# Changing an antibody Fv against a Nitrincola glutaredoxin-like domain

The target is the glutaredoxin-like domain (DUF836) from Nitrincola: MLKLELMSTEGCHLCDEAEAVLQLSLPADQVEIDWVDIAYDDALMDQFATRIPVLYCPSTAQALDWPFSPEDVHAFLTSVLEG

We start from this Fv: VH: QVQLKESGPGLVAPSQSLSITCTVSGLSLSKISINWVRQPPGKGLEWLGMIYARGFITYNSTLKSRLSISKDNSKSQIFLKMNSLQTIDDARYYCVREILKYPELKYWGQGTLVTVSA VL: QAVVTQESALTTSPGETVTLTCRSSTGAVTTAFFANWVQEKPDHLFTGLIGATSNRIPGVPARFSGSLIGDKAALTITGAQTEDEAIYFCALYFQLQWVFGGGTKLTVL

Predicted complex (target, then binder):
Amino acid sequence: MLKLELMSTEGCHLCDEAEAVLQLSLPADQVEIDWVDIAYDDALMDQFATRIPVLYCPSTAQALDWPFSPEDVHAFLTSVLEG
Amino acid sequence: QVQLKESGPGLVAPSQSLSITCTVSGLSLSKISINWVRQPPGKGLEWLGMIYARGFITYNSTLKSRLSISKDNSKSQIFLKMNSLQTIDDARYYCVREILKYPELKYWGQGTLVTVSA
Amino acid sequence: QAVVTQESALTTSPGETVTLTCRSSTGAVTTAFFANWVQEKPDHLFTGLIGATSNRIPGVPARFSGSLIGDKAALTITGAQTEDEAIYFCALYFQLQWVFGGGTKLTVL
Repeated sequence: MLKLELMSTEGCHLCDEAEAVLQLSLPADQVEIDWVDIAYDDALMDQFATRIPVLYCPSTAQALDWPFSPEDVHAFLTSVLEG
Repeated sequence: QVQLKESGPGLVAPSQSLSITCTVSGLSLSKISINWVRQPPGKGLEWLGMIYARGFITYNSTLKSRLSISKDNSKSQIFLKMNSLQTIDDARYYCVREILKYPELKYWGQGTLVTVSA
Repeated sequence: QAVVTQESALTTSPGETVTLTCRSSTGAVTTAFFANWVQEKPDHLFTGLIGATSNRIPGVPARFSGSLIGDKAALTITGAQTEDEAIYFCALYFQLQWVFGGGTKLTVL
């Protein structure tokens, strides 16, 4: 199972839009997405605070910055899985 | 030249498990992705699943509960296991290779015929 | 689950141009679906023709081309030959899964 993280925070309208795109784009039974609140981690804030929402793959360190369409998500997943 | 060869049991009794091996020559499995596809007699093609170069696996969602894909890079082999076979699983089973950074069904093996009968 | 639809059969003549189409139940086919075209000849010989909508696979004759036409993926054979009589499958990549169409039987008379 592929594990991804959505870098986000509470009250982020763009993060809500990003989650909706991901729900339409991903097979929930084959990809796991953890919603990550960066507000509780200084290192994540340093890295992502001005960039959120960000779809992140921890195993490859690849990131997809907002805005992204379903097509962009698909291309990102292909890159992560194929390398 | 990269070559793909499927080998399987031929005949399987109903309710038993299927194991098929795809042997790849000419390229490392760490650099390629392999799809499993089947064709029932006189019918079209059905994708079963895929193992990516990095080891991730995706399955046909309608068959996922019965399928298992794995590989052994050192033996250059990819394995398909399917449980609880019935006659609807009669088919020729193929492994299909891609080498690009995007999904592609480029190079096909010869396929191996599996018949489910009492 | 997405359904991919192709013409069940088409007939053409040597030298004619014929176009096969591939439609998705999810809506318009875009380049993000990575449309592939695969040829089946006797006995169970499968050959990839087109990947990524329009990318001709090496060794495939130049008369085969892939494109998007309207909301569909398309395979065009310009100047069909008798050896092109075969079954042609379209495959679309959606949500990390391949979905095949039912195949189009092309007869060349």

Each chain is numbered sequentially, with H: and L: marking the heavy and light chains and target residues left unprefixed. Every structure and effect here comes from a computed prediction of the interface, with nothing measured.

## Step 1: H:R54K

We begin with H:R54K in CDR-H2, which is predicted to be tolerated, leaving the starting design as the current lead. Lysine gives up arginine's hydrogen bond to the V80 backbone, but still rests against L81 and G83 and adds E82. That bond seems dispensable.

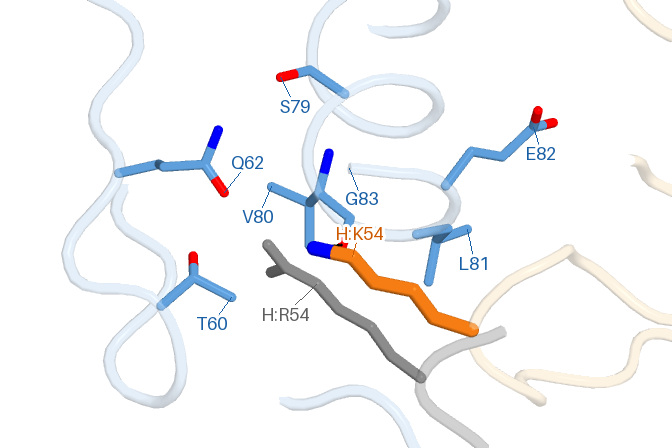
H:R54K near V80, L81, E82 and G83, with the old side chain gray, the new one orange and target residues blue. Only one of the repeated predictions is pictured each time, with dashes for its possible hydrogen bonds; the text counts only contacts that most of the models share.

## Step 2: H:Y52V

In the same loop, H:Y52V is predicted to bind worse. Tyrosine lies against L81, whereas the valine variant cannot be placed reliably. A short, branched side chain may fail to reach that leucine.

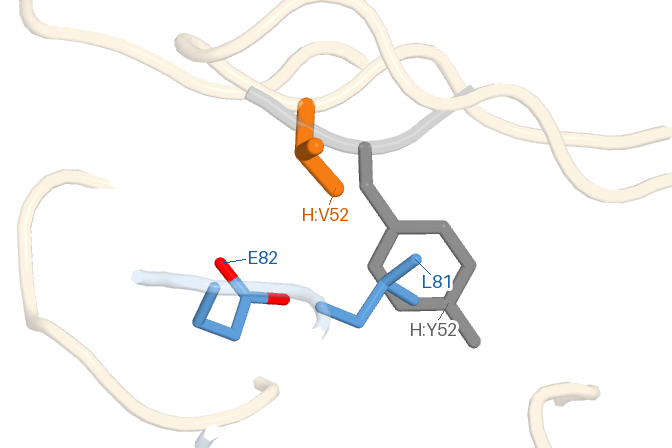
H:Y52V beside L81 and E82.

## Step 3: H:Y52L

H:Y52L is strongly disfavored by the calculation, so tyrosine stays. Again no dependable complex emerges. Since both aliphatic replacements fall short, L81 may prefer a broad aromatic face here.

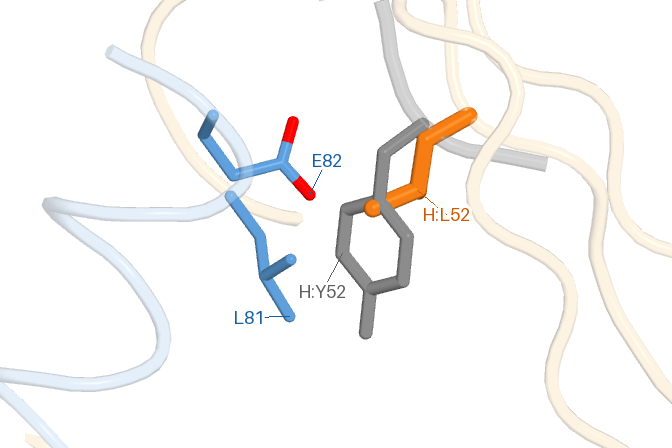
H:Y52L beside L81 and E82.

## Step 4: L:Y93F

Over in CDR-L3, L:Y93F is predicted to boost binding and gives us a new lead. Either ring meets H74, and L:L96 now reaches L26 as well. Removing the hydroxyl may spare the cost of burying a polar group.

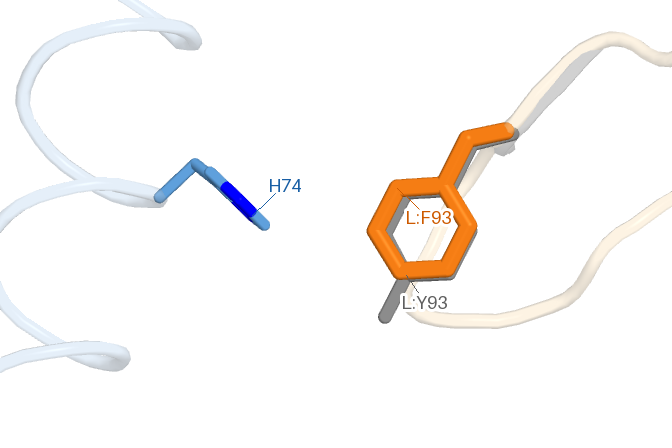
L:Y93F at H74, with the old binder laid onto the new pose.

## Step 5: H:E98F, L:F34Y and L:Q97L

Together, H:E98F, L:F34Y and L:Q97L are favored by the calculation, and all three carry forward. In CDR-H3, a glutamate with no stable contact becomes a phenylalanine that grazes E82. In CDR-L1, L:Y34 keeps H74 but lets go of E71, while L:L97 in CDR-L3 settles against P27, which glutamine only brushes.

Elsewhere, H:L100 gains packing against H74 and L81, and L:A32 loses a backbone hydrogen bond to E71. Less negative charge and more nonpolar contact may help, but we cannot credit any single change.

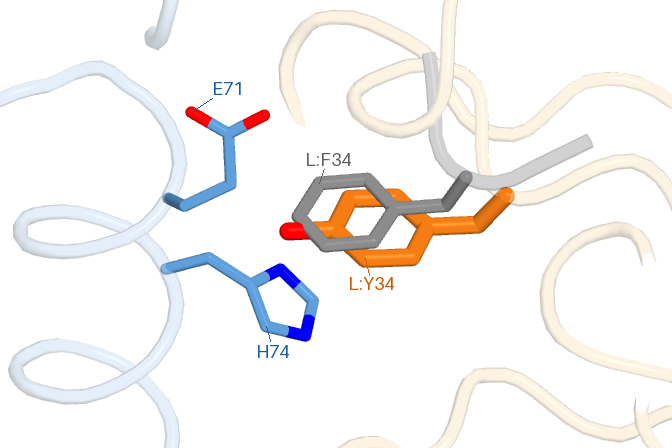
L:F34Y beside E71 and H74.

## Step 6: H:L100M

H:L100M in CDR-H3 is predicted to be advantageous and joins the current lead. Methionine keeps the backbone hydrogen bond to H74 and the packing with H74, T78 and L81. It drops the E82 contacts in this model and reaches L77, suggesting that its flexible, unbranched chain fits the helix face better.

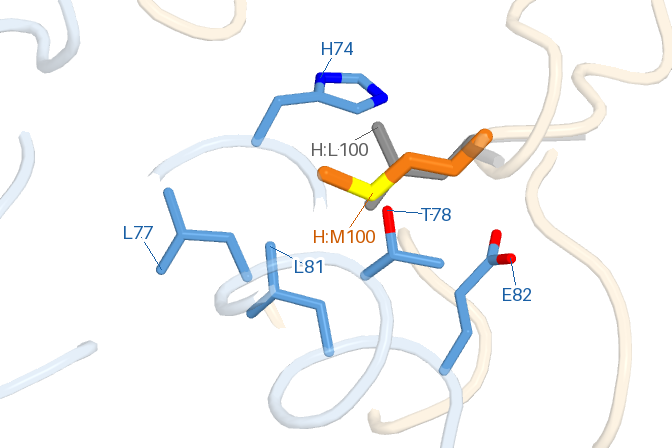
H:L100M against H74, L77, T78, L81 and E82.

## Step 7: H:M100E

At the same position, H:M100E is predicted to be severely damaging, and we keep methionine. The contacts with H74, L77, T78 and L81 vanish, leaving glutamate against E82. Lost packing and repulsion between carboxylates probably both contribute.

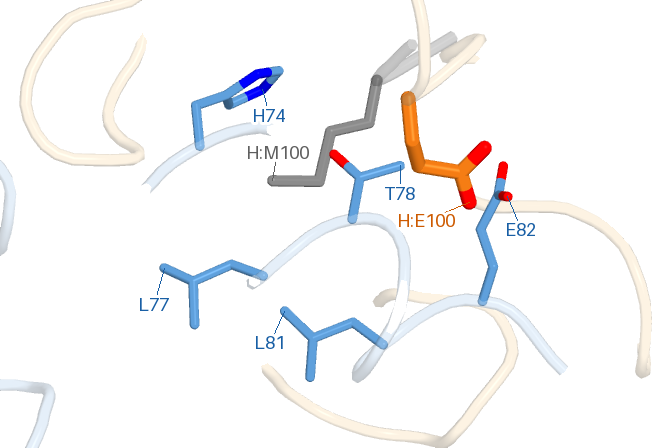
H:M100E with H74, L77, T78, L81 and E82.

## Step 8: H:F56L, H:Y59G and L:F94W

Combining H:F56L, H:Y59G and L:F94W is predicted to diminish binding sharply, and none is kept. In the current lead, H:F56 covers L2, V31 and L81, the H:Y59 backbone bonds to Q30, and L:F94 skims L24. The variant's placement is too uncertain to tell us which change does the harm.

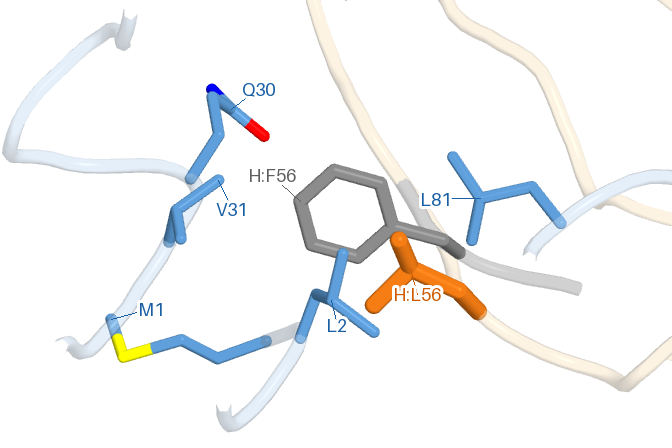
H:F56L near L2, V31 and L81.

## Step 9: H:R54Y

With H:R54Y, the Fv is predicted to bind far worse than the current lead. Arginine hydrogen-bonds to the V80 backbone and meets L81 through both packing and a main-chain bond, while tyrosine yields no trustworthy arrangement. Given that lysine is tolerated, a flexible, positive side chain may suit the target's acidic C-terminal end.

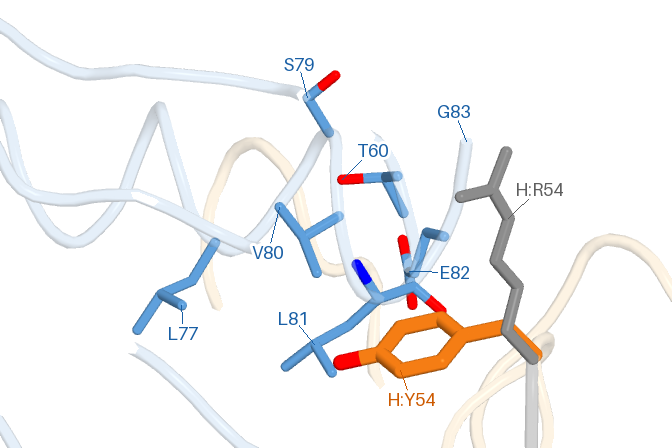
H:R54Y near V80, L81, E82 and G83, with the variant laid onto the earlier design's pose.

## Step 10: H:Y52H, H:A53G and H:M100L

The trio H:Y52H, H:A53G and H:M100L is disfavored by the calculation and set aside. Histidine still meets L81, but glycine only grazes E82, where alanine makes firm contact. H:L100 misses L77, and L:L96 loses L26. Undoing step 6 plausibly contributes, though the other changes may matter too.

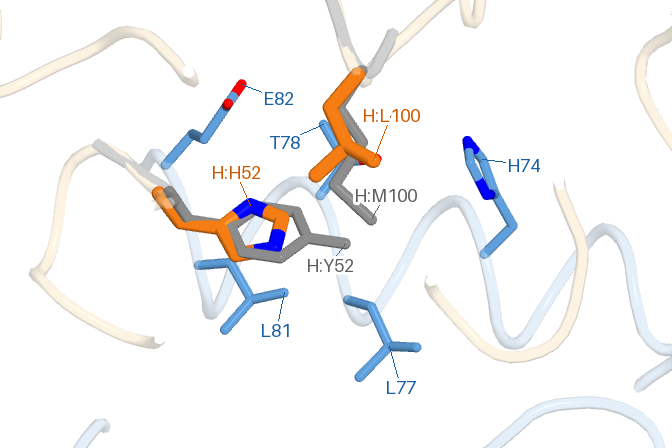
H:M100L and H:Y52H with H74, L77, T78, L81 and E82.

## Step 11: H:R54K, H:F56I and L:A32P

The design with H:R54K, H:F56I and L:A32P is predicted to bind better and becomes the current lead. H:K54 loses the V80 bond, keeps the main-chain bond with L81 and adds contact with E82. H:I56 holds L2 and L81 without V31, and L:P32 meets L24 where alanine meets E71.

Meanwhile, L:T31 gains packing against E71, and L:L96 against L81. Lysine alone is neutral in step 1, which hints that the gain involves the other changes or the combination.

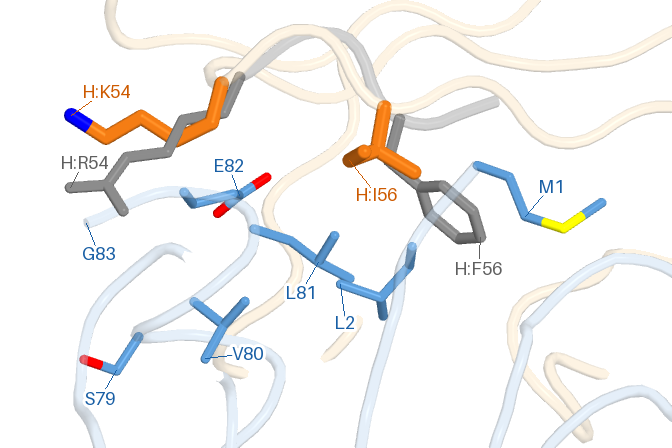
H:R54K and H:F56I near L2, V80, L81 and E82.

## Step 12: H:Y59F

H:Y59F in CDR-H2 is predicted to leave binding about the same, so the current lead stands. Both residues bond to Q30 through their backbone, which presumably makes the hydroxyl unnecessary.

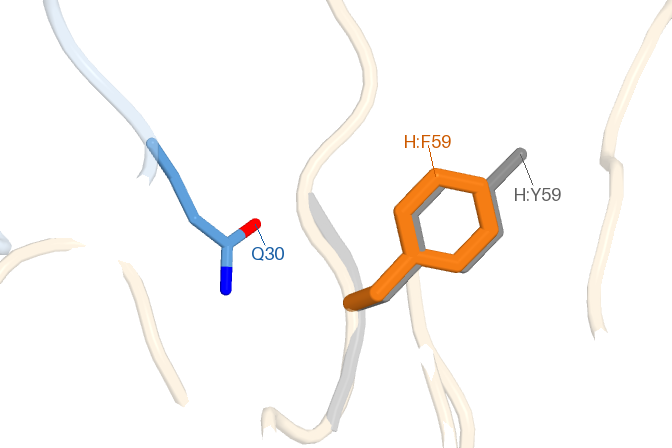
H:Y59F beside Q30.

## Step 13: L:Y34M

Next, L:Y34M is predicted to be tolerated, with no gain to carry forward. Methionine loses tyrosine's contact with H74, L:T31 releases E71, and L:P32 leaves L24. The contacts do not explain why these losses cost so little.

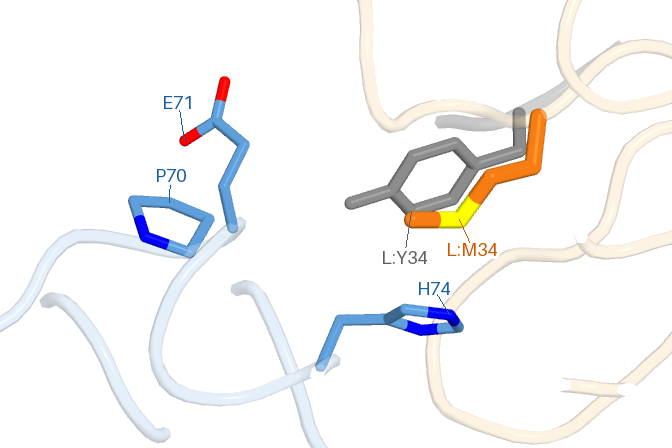
L:Y34M near P70, E71 and H74.

## Step 14: H:I56Y, L:F93S and L:F94V

As a group, H:I56Y, L:F93S and L:F94V are heavily disfavored by the calculation and dropped. H:Y56 retains L2 and L81, L:S93 adds a hydrogen bond to H74, and L:V94 loses a faint contact with L24. Although H:K64, L:Q95 and L:L96 gain contacts, H:M100 loses its H74 bond and its packing with L77 and L81. The additions apparently cannot make up for that looser hold on the helix.

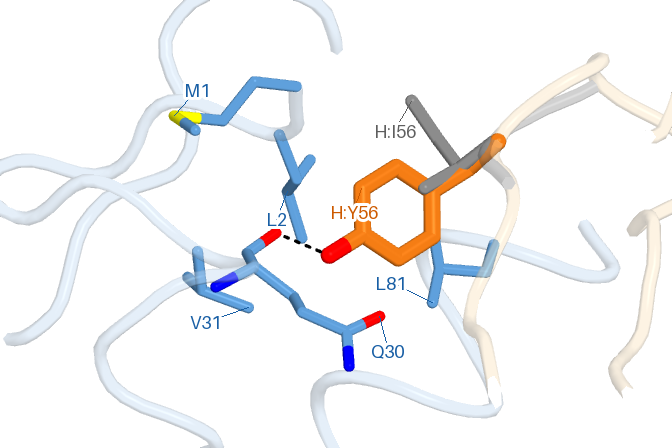
H:I56Y near L2, V31 and L81.

## Step 15: H:Y52L, H:Y59Q and L:Q95Y

Making H:Y52L, H:Y59Q and L:Q95Y at once is predicted to be very damaging, and the current lead remains. There, H:Y52 meets L81, H:Y59 bonds to Q30, and L:Q95 bonds to the Q23 backbone while lying along S25, L26 and P27. The variant has no reliable binding geometry. H:Y52L could suffice to explain this, given step 3, so we learn little about its companions.

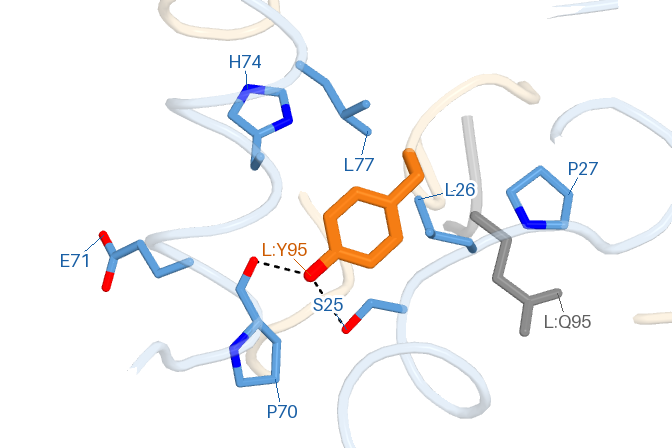
L:Q95Y near S25, L26, P27 and H74.

## Step 16: L:L96F

L:L96F in CDR-L3 is predicted to diminish binding, so leucine stays. The ring keeps L26, P27 and L77 and adds S25 and H74, but loses L81. Despite further contacts from H:T58 and L:Q95, leucine's shape seems the better match for this hydrophobic patch.

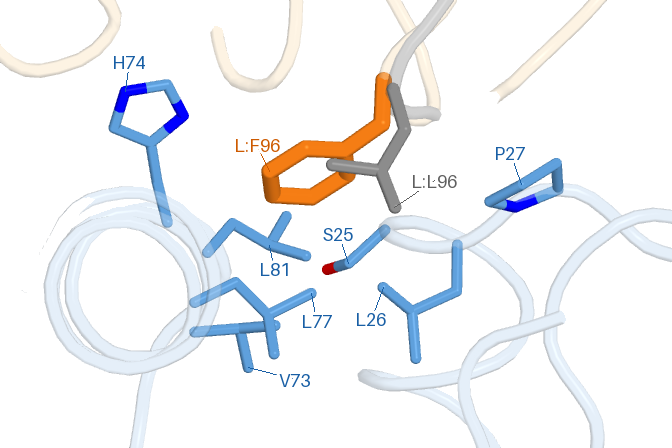
L:L96F among S25, L26, P27, H74, L77 and L81.

## Step 17: H:I56Q, H:F98V and L:Y34I

An Fv carrying H:I56Q, H:F98V and L:Y34I is predicted to bind much worse and goes no further. H:Q56 keeps L2 and L81 and adds a bond to the L2 backbone, while H:V98, like phenylalanine, only skims E82. L:I34 hardly reaches H74, and H:M100 loses L81. Thinner packing may outweigh the new hydrogen bonds, including those from H:K64 and H:K101, but no one change is isolated.

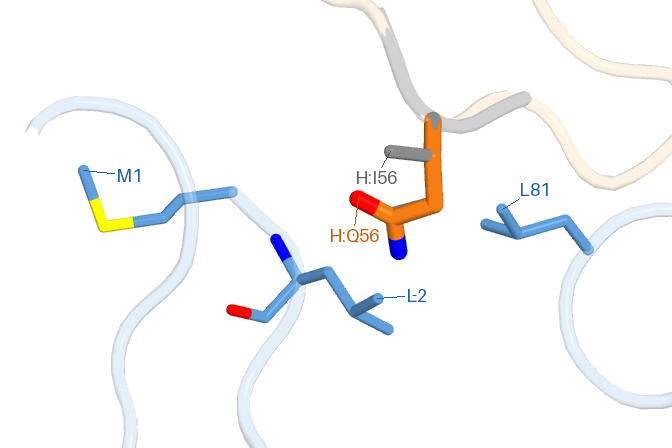
H:I56Q beside M1, L2 and L81.

## Step 18: H:S33E

In CDR-H1, H:S33E is strongly disfavored by the calculation, and serine is retained. Its hydrogen bond to E82 gives way to a close approach of two negative charges. H:K54 picks up G83, but H:M100 loses the E82 contacts it has in the current lead, and L:L96 loses L81. As in step 7, repulsion is a likely cause.

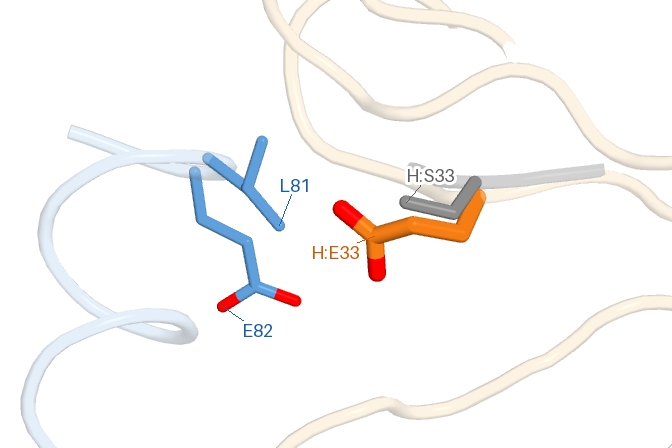
H:S33E beside L81 and E82.

## What this target wants from a binder

The best design comes from step 11 and is predicted to bind far better than the start, with a confidently modelled interface. It carries H:R54K, H:F56I, H:E98F, H:L100M, L:A32P, L:F34Y, L:Y93F and L:Q97L.

Its sequence is: VH: QVQLKESGPGLVAPSQSLSITCTVSGLSLSKISINWVRQPPGKGLEWLGMIYAKGIITYNSTLKSRLSISKDNSKSQIFLKMNSLQTIDDARYYCVRFIMKYPELKYWGQGTLVTVSA VL: QAVVTQESALTTSPGETVTLTCRSSTGAVTTPFYANWVQEKPDHLFTGLIGATSNRIPGVPARFSGSLIGDKAALTITGAQTEDEAIYFCALFFQLLWVFGGGTKLTVL

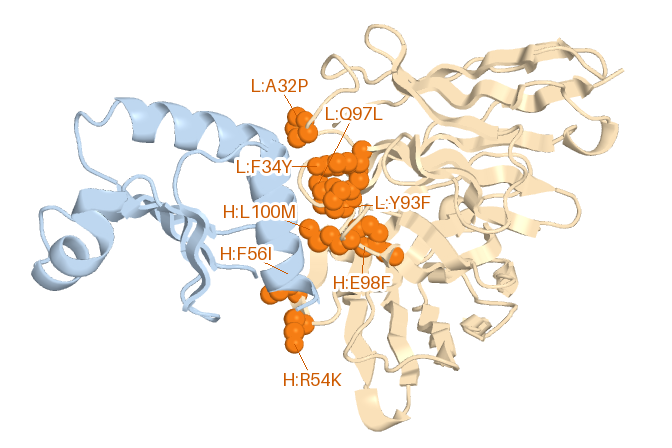
The whole final complex, with the target pale blue, the binder pale orange and side chains that differ from the start as orange spheres.

The predictions favor well-fitted, largely nonpolar cover for the helix face formed by H74, L77, T78 and L81. That means flexible methionine at H:100, phenylalanine at L:93 against H74, and tyrosine at H:52 against L81. Leucine at L:96 links this face to L26 and P27. H:I56, L:P32, L:Q95 and L:L97 extend the contact, though their individual worth is untested.

Near the target's C-terminus, the predictions favor a small hydrogen-bond donor at H:33 for E82, and lysine or arginine at H:54. There is some latitude at H:59, which accepts phenylalanine, and L:34, which accepts methionine. They argue against valine or leucine at H:52, tyrosine at H:54, phenylalanine at L:96, and acidic side chains facing E82 from H:33 or H:100.